Mutations in a minibinder against Bacteroidota NusG

The starting design was a 75-residue, mostly helical minibinder modelled against the transcription antitermination factor NusG from Bacteroidota, with a short strand laid alongside a strand of the target.

Target sequence: MTTHEGENKSWYAIYVKSRCEKKAWQKLTDKGIECYLPLHEKVRQWSDRKKKVTIPLLPGYLFVHIHPHEMNCTLQTDHVLCFITTAGKASVIRDEEIQTLKRILAPEELTIGLSAEAVAPGQQVEVIAGPLRGMQGELIQLKGKKVVGVHIRQIPYTITVDIPLAHLIVIPNQ

Starting design: DEFEEAFDSLSKEQQQKIKKEAAEFAKEIKSGRYMDIEALEKFIQNVFDILGGDDELGHIIAQSFIEQILELLRQ

Backbone model:
Amino acid sequence: MTTHEGENKSWYAIYVKSRCEKKAWQKLTDKGIECYLPLHEKVRQWSDRKKKVTIPLLPGYLFVHIHPHEMNCTLQTDHVLCFITTAGKASVIRDEEIQTLKRILAPEELTIGLSAEAVAPGQQVEVIAGPLRGMQGELIQLKGKKVVGVHIRQIPYTITVDIPLAHLIVIPNQ
Amino acid sequence: DEFEEAFDSLSKEQQQKIKKEAAEFAKEIKSGRYMDIEALEKFIQNVFDILGGDDELGHIIAQSFIEQILELLRQ
């Protein structure tokens, strides 16, 4: 096996069959492919009671940490449909973007949403208090409410987090 | 199934507009193994616009069409 010394695993986004995100994650894991499925809790009405369920934050999306030569093995895994590309190439997702997702989803009581709306650029902010202290994002307005938006390359959504304005400071755009 | 209920609940105008956007999306992607983010984003935004911004309904509809198109292209 010939491996270039500078060639390491990178994160890529893949699209998987609807409602098979957890199954795809399991199949990839069984093959020894490191993968991350962002999950969040929602409360659903069930008859006359409420039940917490854990569902994919990004329906249809899964992240894999692979060498480029593992792309075909990944594609041949049950329920995996395709890689997401930019300009014709499956581009690398930064490690810090994956870690941001994990941080956002670790606290149990954050209000997290997903928006496909095209929004005007907002002020850059940093969280200065609470479980997401140190996280940076964009303060955007959706449906008359200000939320912190986090965008991940290769994902066609903005992830929104409700963070009290008192916990935010405006930072210079870079 | 959940898609059929969601899609059948739409007006016929909405149904026709979404089918047209799905056909345009299918022309823009080159294979069933790679899906360009710009084409995907455009399709999703157009579906959401047609549906008036209903996020849950938009996800159900868009995911079903994306899946169907990718399955056809992988043959």
């Amino acid at each position: 096996m010939t491996t270039h010394e500078g060639e390491n695993k990178s994160w890529y986004a893949i699209y998987v069959k609807s409602r098979c995100e957890k199954k795809a994650w399991q199949k990839l894991t069984d093959k020894g492919i490191e993968c991350y499925l962002p999950l969040h809790e929602k409360v659903r009405q069930w008859s006359d009671r409420k039940k917490k369920v854990t569902i994919p934050l990004l329906p249809g999306y899964l992240f894999v940490h692979i060498h480029p030569h593992e792309m075909n093995c990944t594609l041949q895994t049950d329920h995996v449909l395709c890689f997401i590309t930019t300009a014709g190439k499956a581009s690398v997702i930064r490690d810090e973007e994956i870690q941001t997702l994990k941080r956002i989803l670790a606290p149990e009581e954050l209000t997290i949403g997903l928006s496909a709306e095209a929004v005007a650029p907002g002020q850059q902010v940093e969280v200065i208090a609470g479980p997401l202290r140190g996280m940076q994002g964009e303060l955007i307005q959706l449906k008359g409410k200000k939320v912190v938006g986090v965008h991940i390359r290769q994902i066609p959504y903005t992830i929104t987090v409700d963070i009290p304005l008192a916990h935010l400071i405006v930072i210079p755009n870079q | 199934d959940e898609f059929e209920e969601a899609f059948d609940s739409l007006s016929k105008e909405q149904q026709q507009k979404i089918k047209k956007e799905a056909a345009e999306f299918a022309k823009e992607i080159k294979s069933g193994r790679y899906m360009d983010i710009e084409a995907l984003e455009k399709f999703i935004q157009n579906v959401f616009d047609i549906l008036g911004g209903d996020d849950e309904l938009g996800h159900i509809i868009a995911q079903s069409f994306i899946e169907q198109i990718l399955e056809l292209l992988r043959q």

Binder residues Arg33 to Ile37 made backbone hydrogen bonds with the target's Phe83 and Thr85. The binder's third helix lay against target Pro156 and Tyr157, while its fourth ran past target Tyr15, Lys17 and Leu81. Nothing here was measured: the structures were predicted, and each outcome came from comparing the computed interfaces.

The first variant was E2Q/G32L. Binder Glu2 had formed a salt bridge with target Arg19, and Gly32 had only grazed target Leu81 and Cys82. Predicted affinity was lower than for the starting design. Gln2 kept a hydrogen bond to Arg19, while Leu32 found no real packing. Losing the charge pair may have mattered, but the mutations were not tested separately.

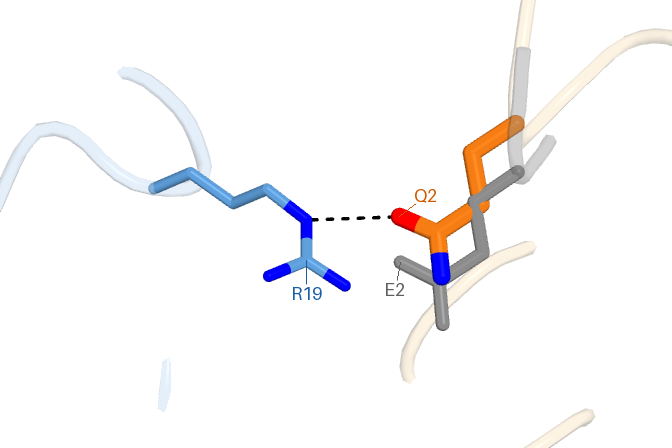
E2Q beside target Arg19, with the old side chain in gray, the new one in orange and target residues in blue. Throughout, dashed lines are the polar contacts of just the one model drawn; the text goes by what most predictions agree on, which may be fewer bonds.

G32A/Q63L changed the same loop glycine along with Gln63, which had rested on target Pro59. The pair scored below the starting design. Ala32 remained marginal to the interface, and Leu63 touched target Tyr15 as well as Pro59. The contacts do not explain the drop, though the loop may prefer the flexibility of glycine.

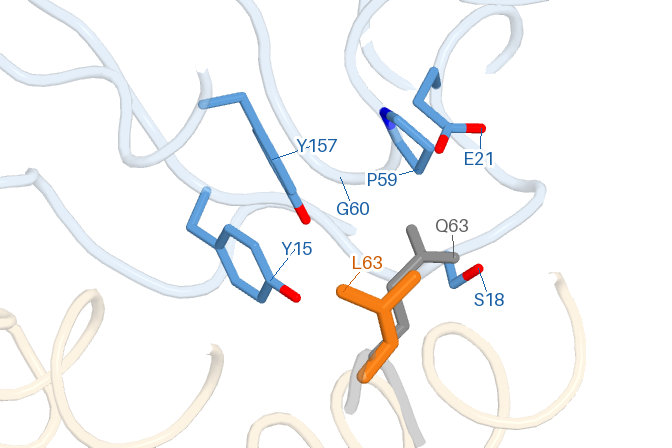
Q63L with target Tyr15, Ser18, Pro59 and Tyr157.

D36T replaced a strand residue whose backbone had hydrogen-bonded to target Thr85. The calculation disfavored it. Thr36 lost that bond and only brushed target Thr85 and Gly88, which suggests that the branched side chain disturbed the local backbone fit.

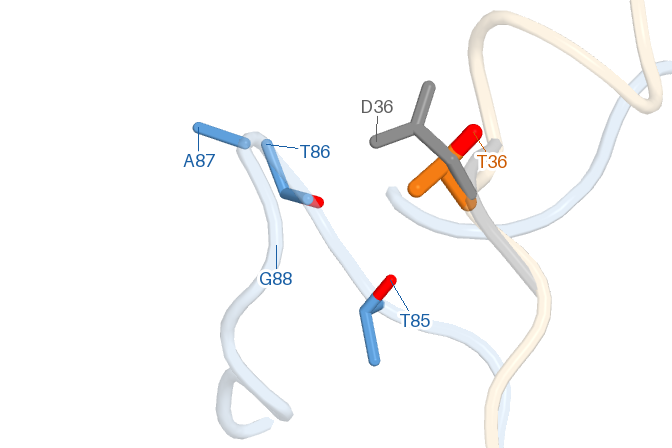
D36T with target Thr85, Thr86, Ala87 and Gly88.

M35Q altered a residue that had packed against target Tyr15, Cys82 and Ile84 while its backbone paired with Phe83 and Thr85. This variant was expected to be a much weaker binder. Gln35 preserved the backbone bonds but packed only against Cys82, and binder Leu40 came away from target Tyr61 and Pro156. A polar amide probably could not replace methionine in this hydrophobic patch.

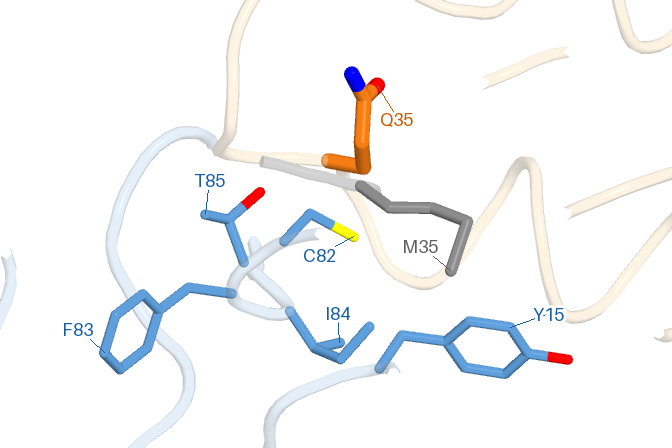
M35Q with target Tyr15, Cys82, Phe83, Ile84 and Thr85.

I44W enlarged a third-helix side chain that had sat against target Pro156 and Tyr157. It was predicted to be deleterious. Trp44 touched the same residues and some contacts appeared farther along the binder, but Leu40 left target Tyr61 and His59 lost its hydrogen bond to target Tyr157. The bulky ring may have pushed its neighbors out of place.

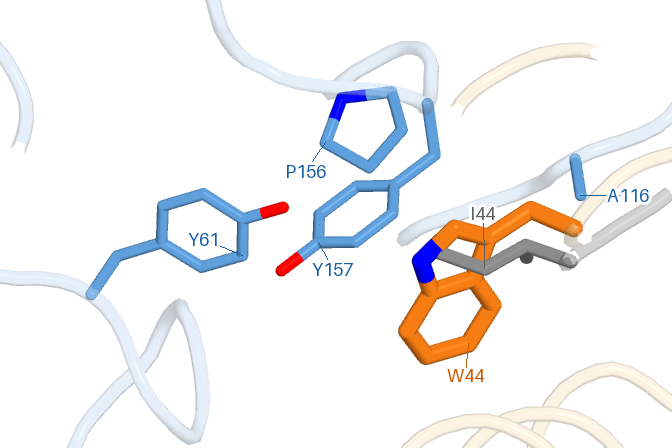
I44W with target Tyr61, Ala116, Pro156 and Tyr157.

In F48I, the binder gave up a ring that had leaned on target Ala116. Predicted affinity was about unchanged, and the starting design remained the current lead. Ile48 made no stable contact and the pose shifted: binder Ile37, for example, gained target Tyr61 while leaving Thr86 and Gln154. The gains and losses may have offset each other.

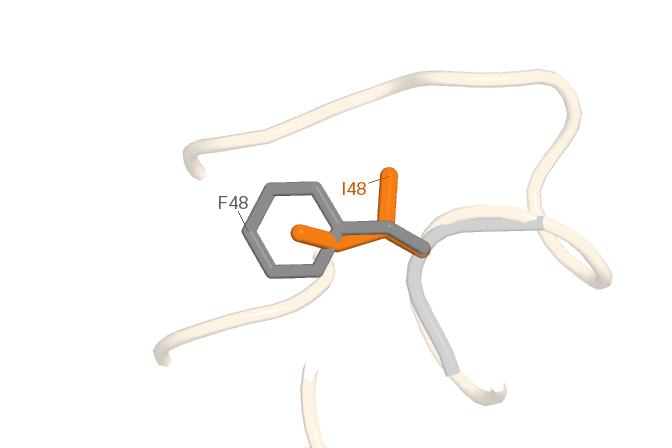
F48I, with the old binder laid onto the new pose and no target residue close enough to be drawn.

E71N removed the charge from a fourth-helix residue that had formed a salt bridge with target Lys17. The mutation was predicted to be neutral and was not kept. Asn71 just grazed target Leu81, so the bridge apparently contributed little, as is common for exposed charge pairs.

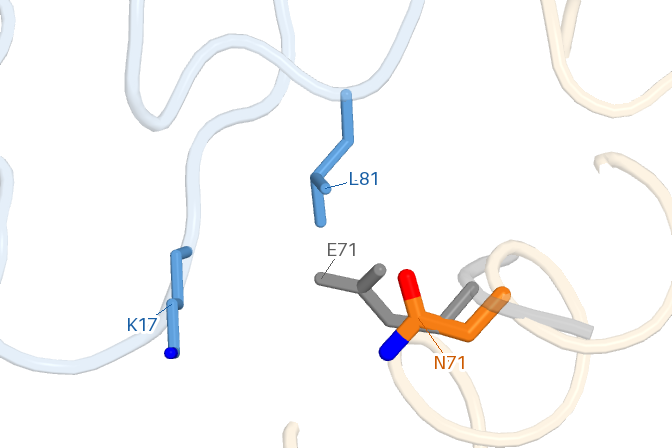
E71N with target Lys17 and Leu81.

E71T put threonine in place of the same Lys17 partner. It scored about level with the current lead and was also set aside. Thr71 had no persistent contact with the target, again suggesting that the interface did not depend on this side chain.

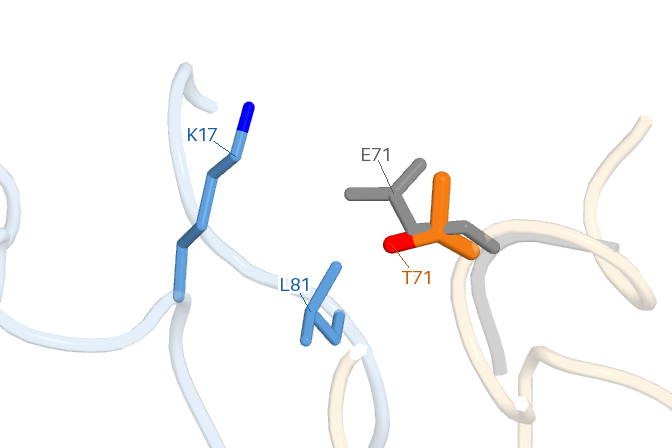
E71T with target Lys17 and Leu81.

One helical turn earlier, E67H replaced a glutamate that had packed against target Lys17 and Leu81 and hydrogen-bonded to the backbone of Ser18. Predicted affinity fell. His67 retained only the Lys17 contact, probably because the ring lacked the reach and hydrogen-bonding geometry of the carboxylate.

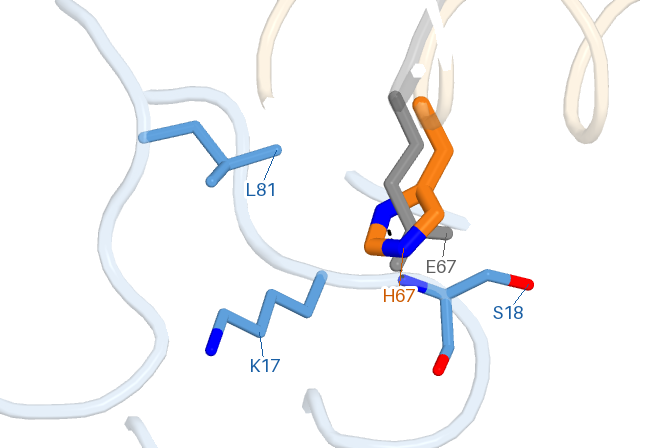
E67H with target Lys17, Ser18 and Leu81.

M35D put a short, charged residue where methionine had met target Tyr15, Cys82 and Ile84. It scored far below the current lead. The model could not place the binder with confidence, so no new contacts could be read. Burying a carboxylate against hydrophobic side chains would plausibly be costly.

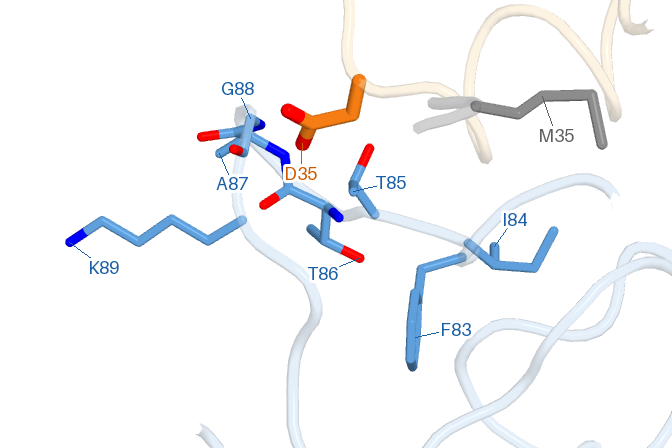
M35D, with the variant laid onto the earlier design's pose near target Phe83, Ile84 and Thr85.

Y34M/H59I combined mutations in the strand and the fourth helix. Binder Tyr34 had lain against target Phe83 and Thr85, and His59 had both packed against and hydrogen-bonded to target Tyr157. The variant was expected to be a stronger binder and became the current lead, so both mutations were carried forward. Met34 touched only Thr85, whereas Ile59 packed against target Leu114 as well as Tyr157. Binder Phe48 also reached target Ser115 and Tyr157, and the backbone of Gly53 bonded to target Lys143, although the Glu71 salt bridge was lost. Better hydrophobic packing around Tyr157 is a plausible reason, but neither mutation can be credited alone.

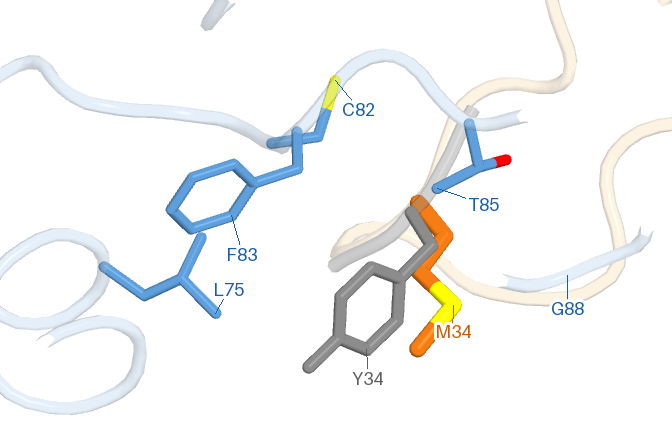
Y34M with target Leu75, Cys82, Phe83 and Thr85.

On this background, I44L swapped the isoleucine against target Pro156 and Tyr157 for its isomer. The calculation showed no clear preference, and Ile44 stayed. Leu44 kept both contacts, though binder Phe48 left target Ser115 and Ile59 left target Leu114. Together with the tryptophan result, this suggests that the site suits a medium-sized aliphatic side chain.

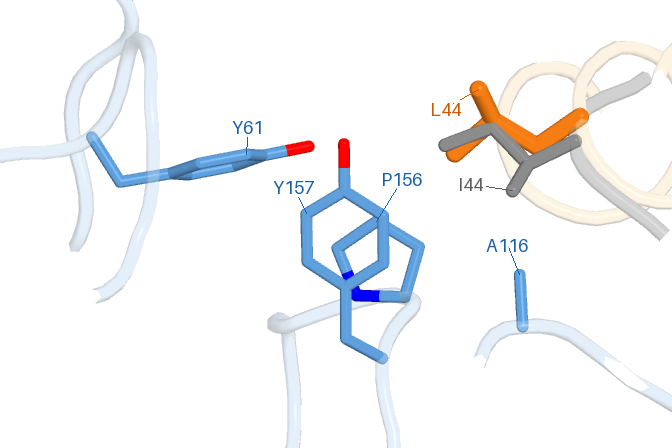
I44L with target Tyr61, Ala116, Pro156 and Tyr157.

M35K placed a long, positively charged side chain where methionine had packed against target Tyr15, Cys82 and Ile84. Predicted affinity was far lower. Lys35 held only Cys82 among those partners and lost the backbone pairing with target Phe83. Glutamine, aspartate and lysine had all fared badly, so the site appears to need hydrophobic character and not merely length.

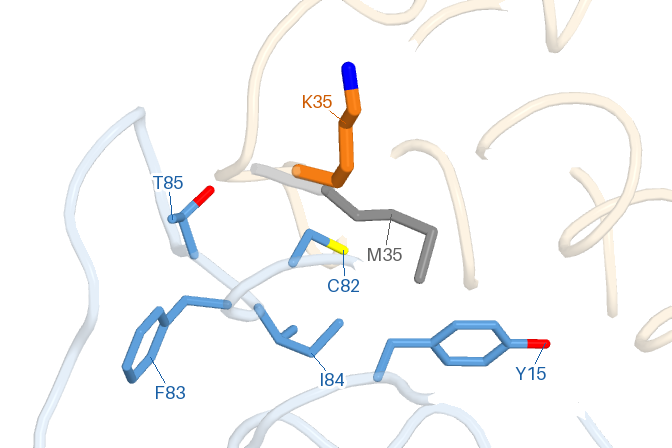
M35K with target Tyr15, Cys82, Phe83, Ile84 and Thr85.

I66A/E67A trimmed adjacent fourth-helix residues. In the current lead, Ile66 had packed against target Tyr15, while Glu67 had touched target Lys17 and Ser18 and bonded to the Ser18 backbone. The double mutation was predicted to be deleterious. Ala66 still met Tyr15, but Ala67 lost the hydrogen bond and made only glancing contacts. That loss would fit the E67H result, although the smaller residue at 66 may also have contributed.

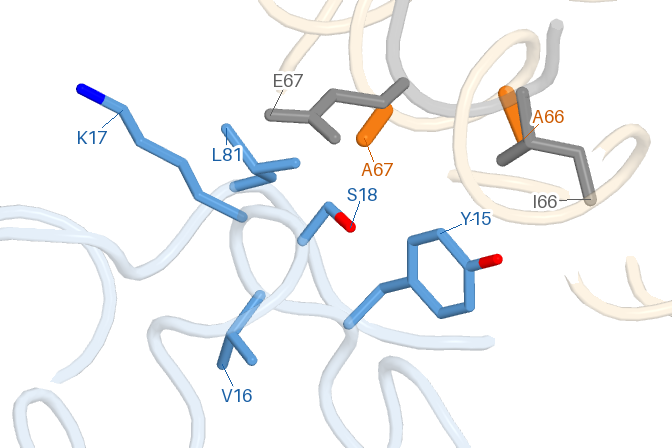
I66A/E67A with target Tyr15, Lys17, Ser18 and Leu81.

E2S/I66D changed the binder's salt-bridge partner for target Arg19 and the isoleucine against target Tyr15. It was disfavored by the calculation. Ser2 hardly reached Arg19, and Asp66 remained against Tyr15, putting a charge on an aromatic surface. Either change could account for the result.

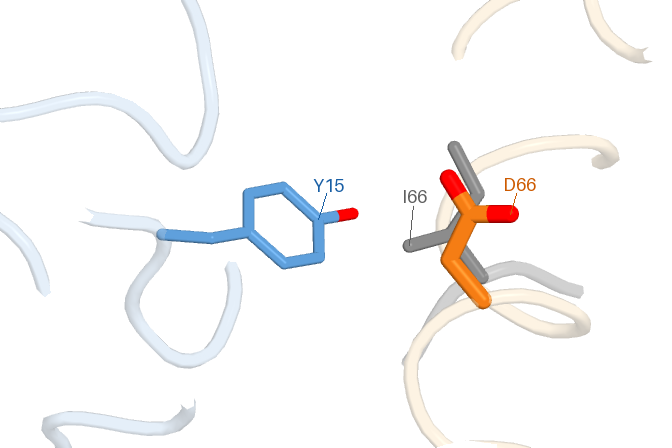
I66D beside target Tyr15.

Q45N shortened a third-helix residue that had made only faint contact with target Ala116 and Ala118. Predicted affinity hardly moved, and the current lead was retained. Asn45 still skimmed Ala116, consistent with a peripheral position where little was gained or lost.

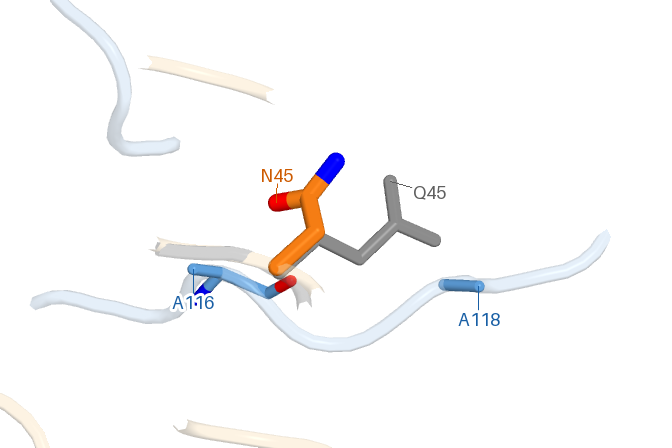
Q45N with target Ala116 and Ala118.

F48H exchanged the phenyl ring, which in the current lead packed against target Ser115, Ala116 and Tyr157, for a smaller, polar ring. It scored above the current lead and was kept. His48 packed against target Ala116 and Glu117. Binder Asp55 gained hydrogen bonds to target Ser115 and the Ala116 backbone, and no longer sat close to the like charge of Glu117. Histidine may have suited this polar edge while letting Asp55 settle. Isoleucine, tested on the starting background, had been neutral and lost contact, so smaller size alone seems an unlikely explanation.

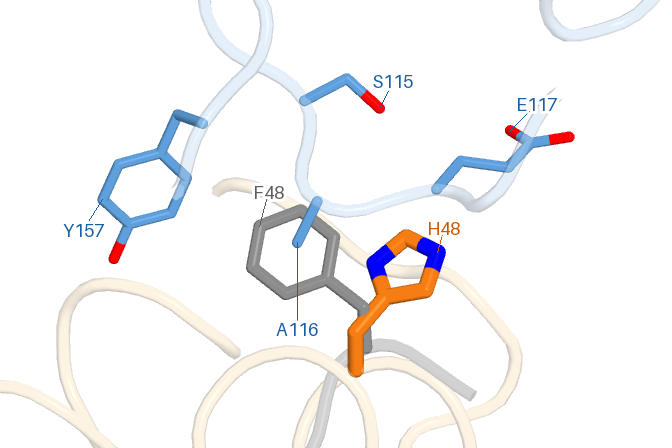
F48H with target Ser115, Ala116, Glu117 and Tyr157.

The best design overall was Y34M/F48H/H59I. Its predicted affinity was far higher than that of the starting design, and its interface was modelled with confidence.

Final design: DEFEEAFDSLSKEQQQKIKKEAAEFAKEIKSGRMMDIEALEKFIQNVHDILGGDDELGIIIAQSFIEQILELLRQ

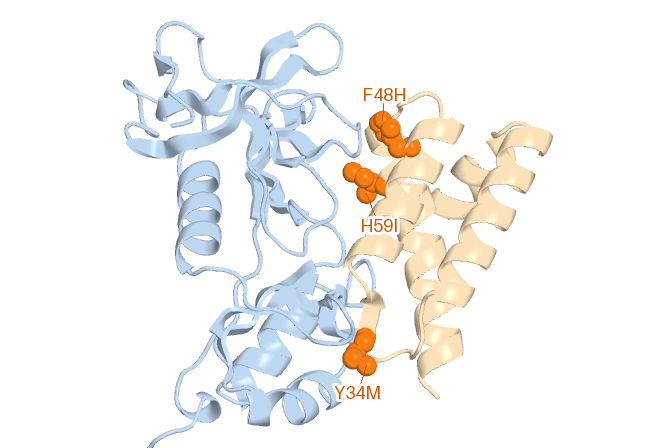
The final complex, with the target in pale blue, the binder in pale orange and side chains that differ from the start as orange spheres.

The predictions favor a binder that pairs its backbone with target Phe83 and Thr85 and packs Met35 against target Tyr15, Cys82 and Ile84. Polar or charged residues at 35 are the clearest thing to avoid. Binder Ile37, Leu40 and Leu70 extended the hydrophobic contact but were never varied. Against target Pro156 and Tyr157, the calculation favors isoleucine or leucine at 44 over tryptophan. It also favors Ile59 against target Leu114 and Tyr157, though only the combination with Met34 was tested.

Around that core, the predictions favor histidine at 48 beside target Ala116 and Glu117, glutamate over histidine at 67 near target Ser18, and aspartate over threonine at 36. Binder Glu2, Gly32, Gln63 and Ile66 are reasonable to retain, although the evidence came only from double mutations. Positions 45 and 71 tolerated the small polar residues tried, with little change in predicted affinity.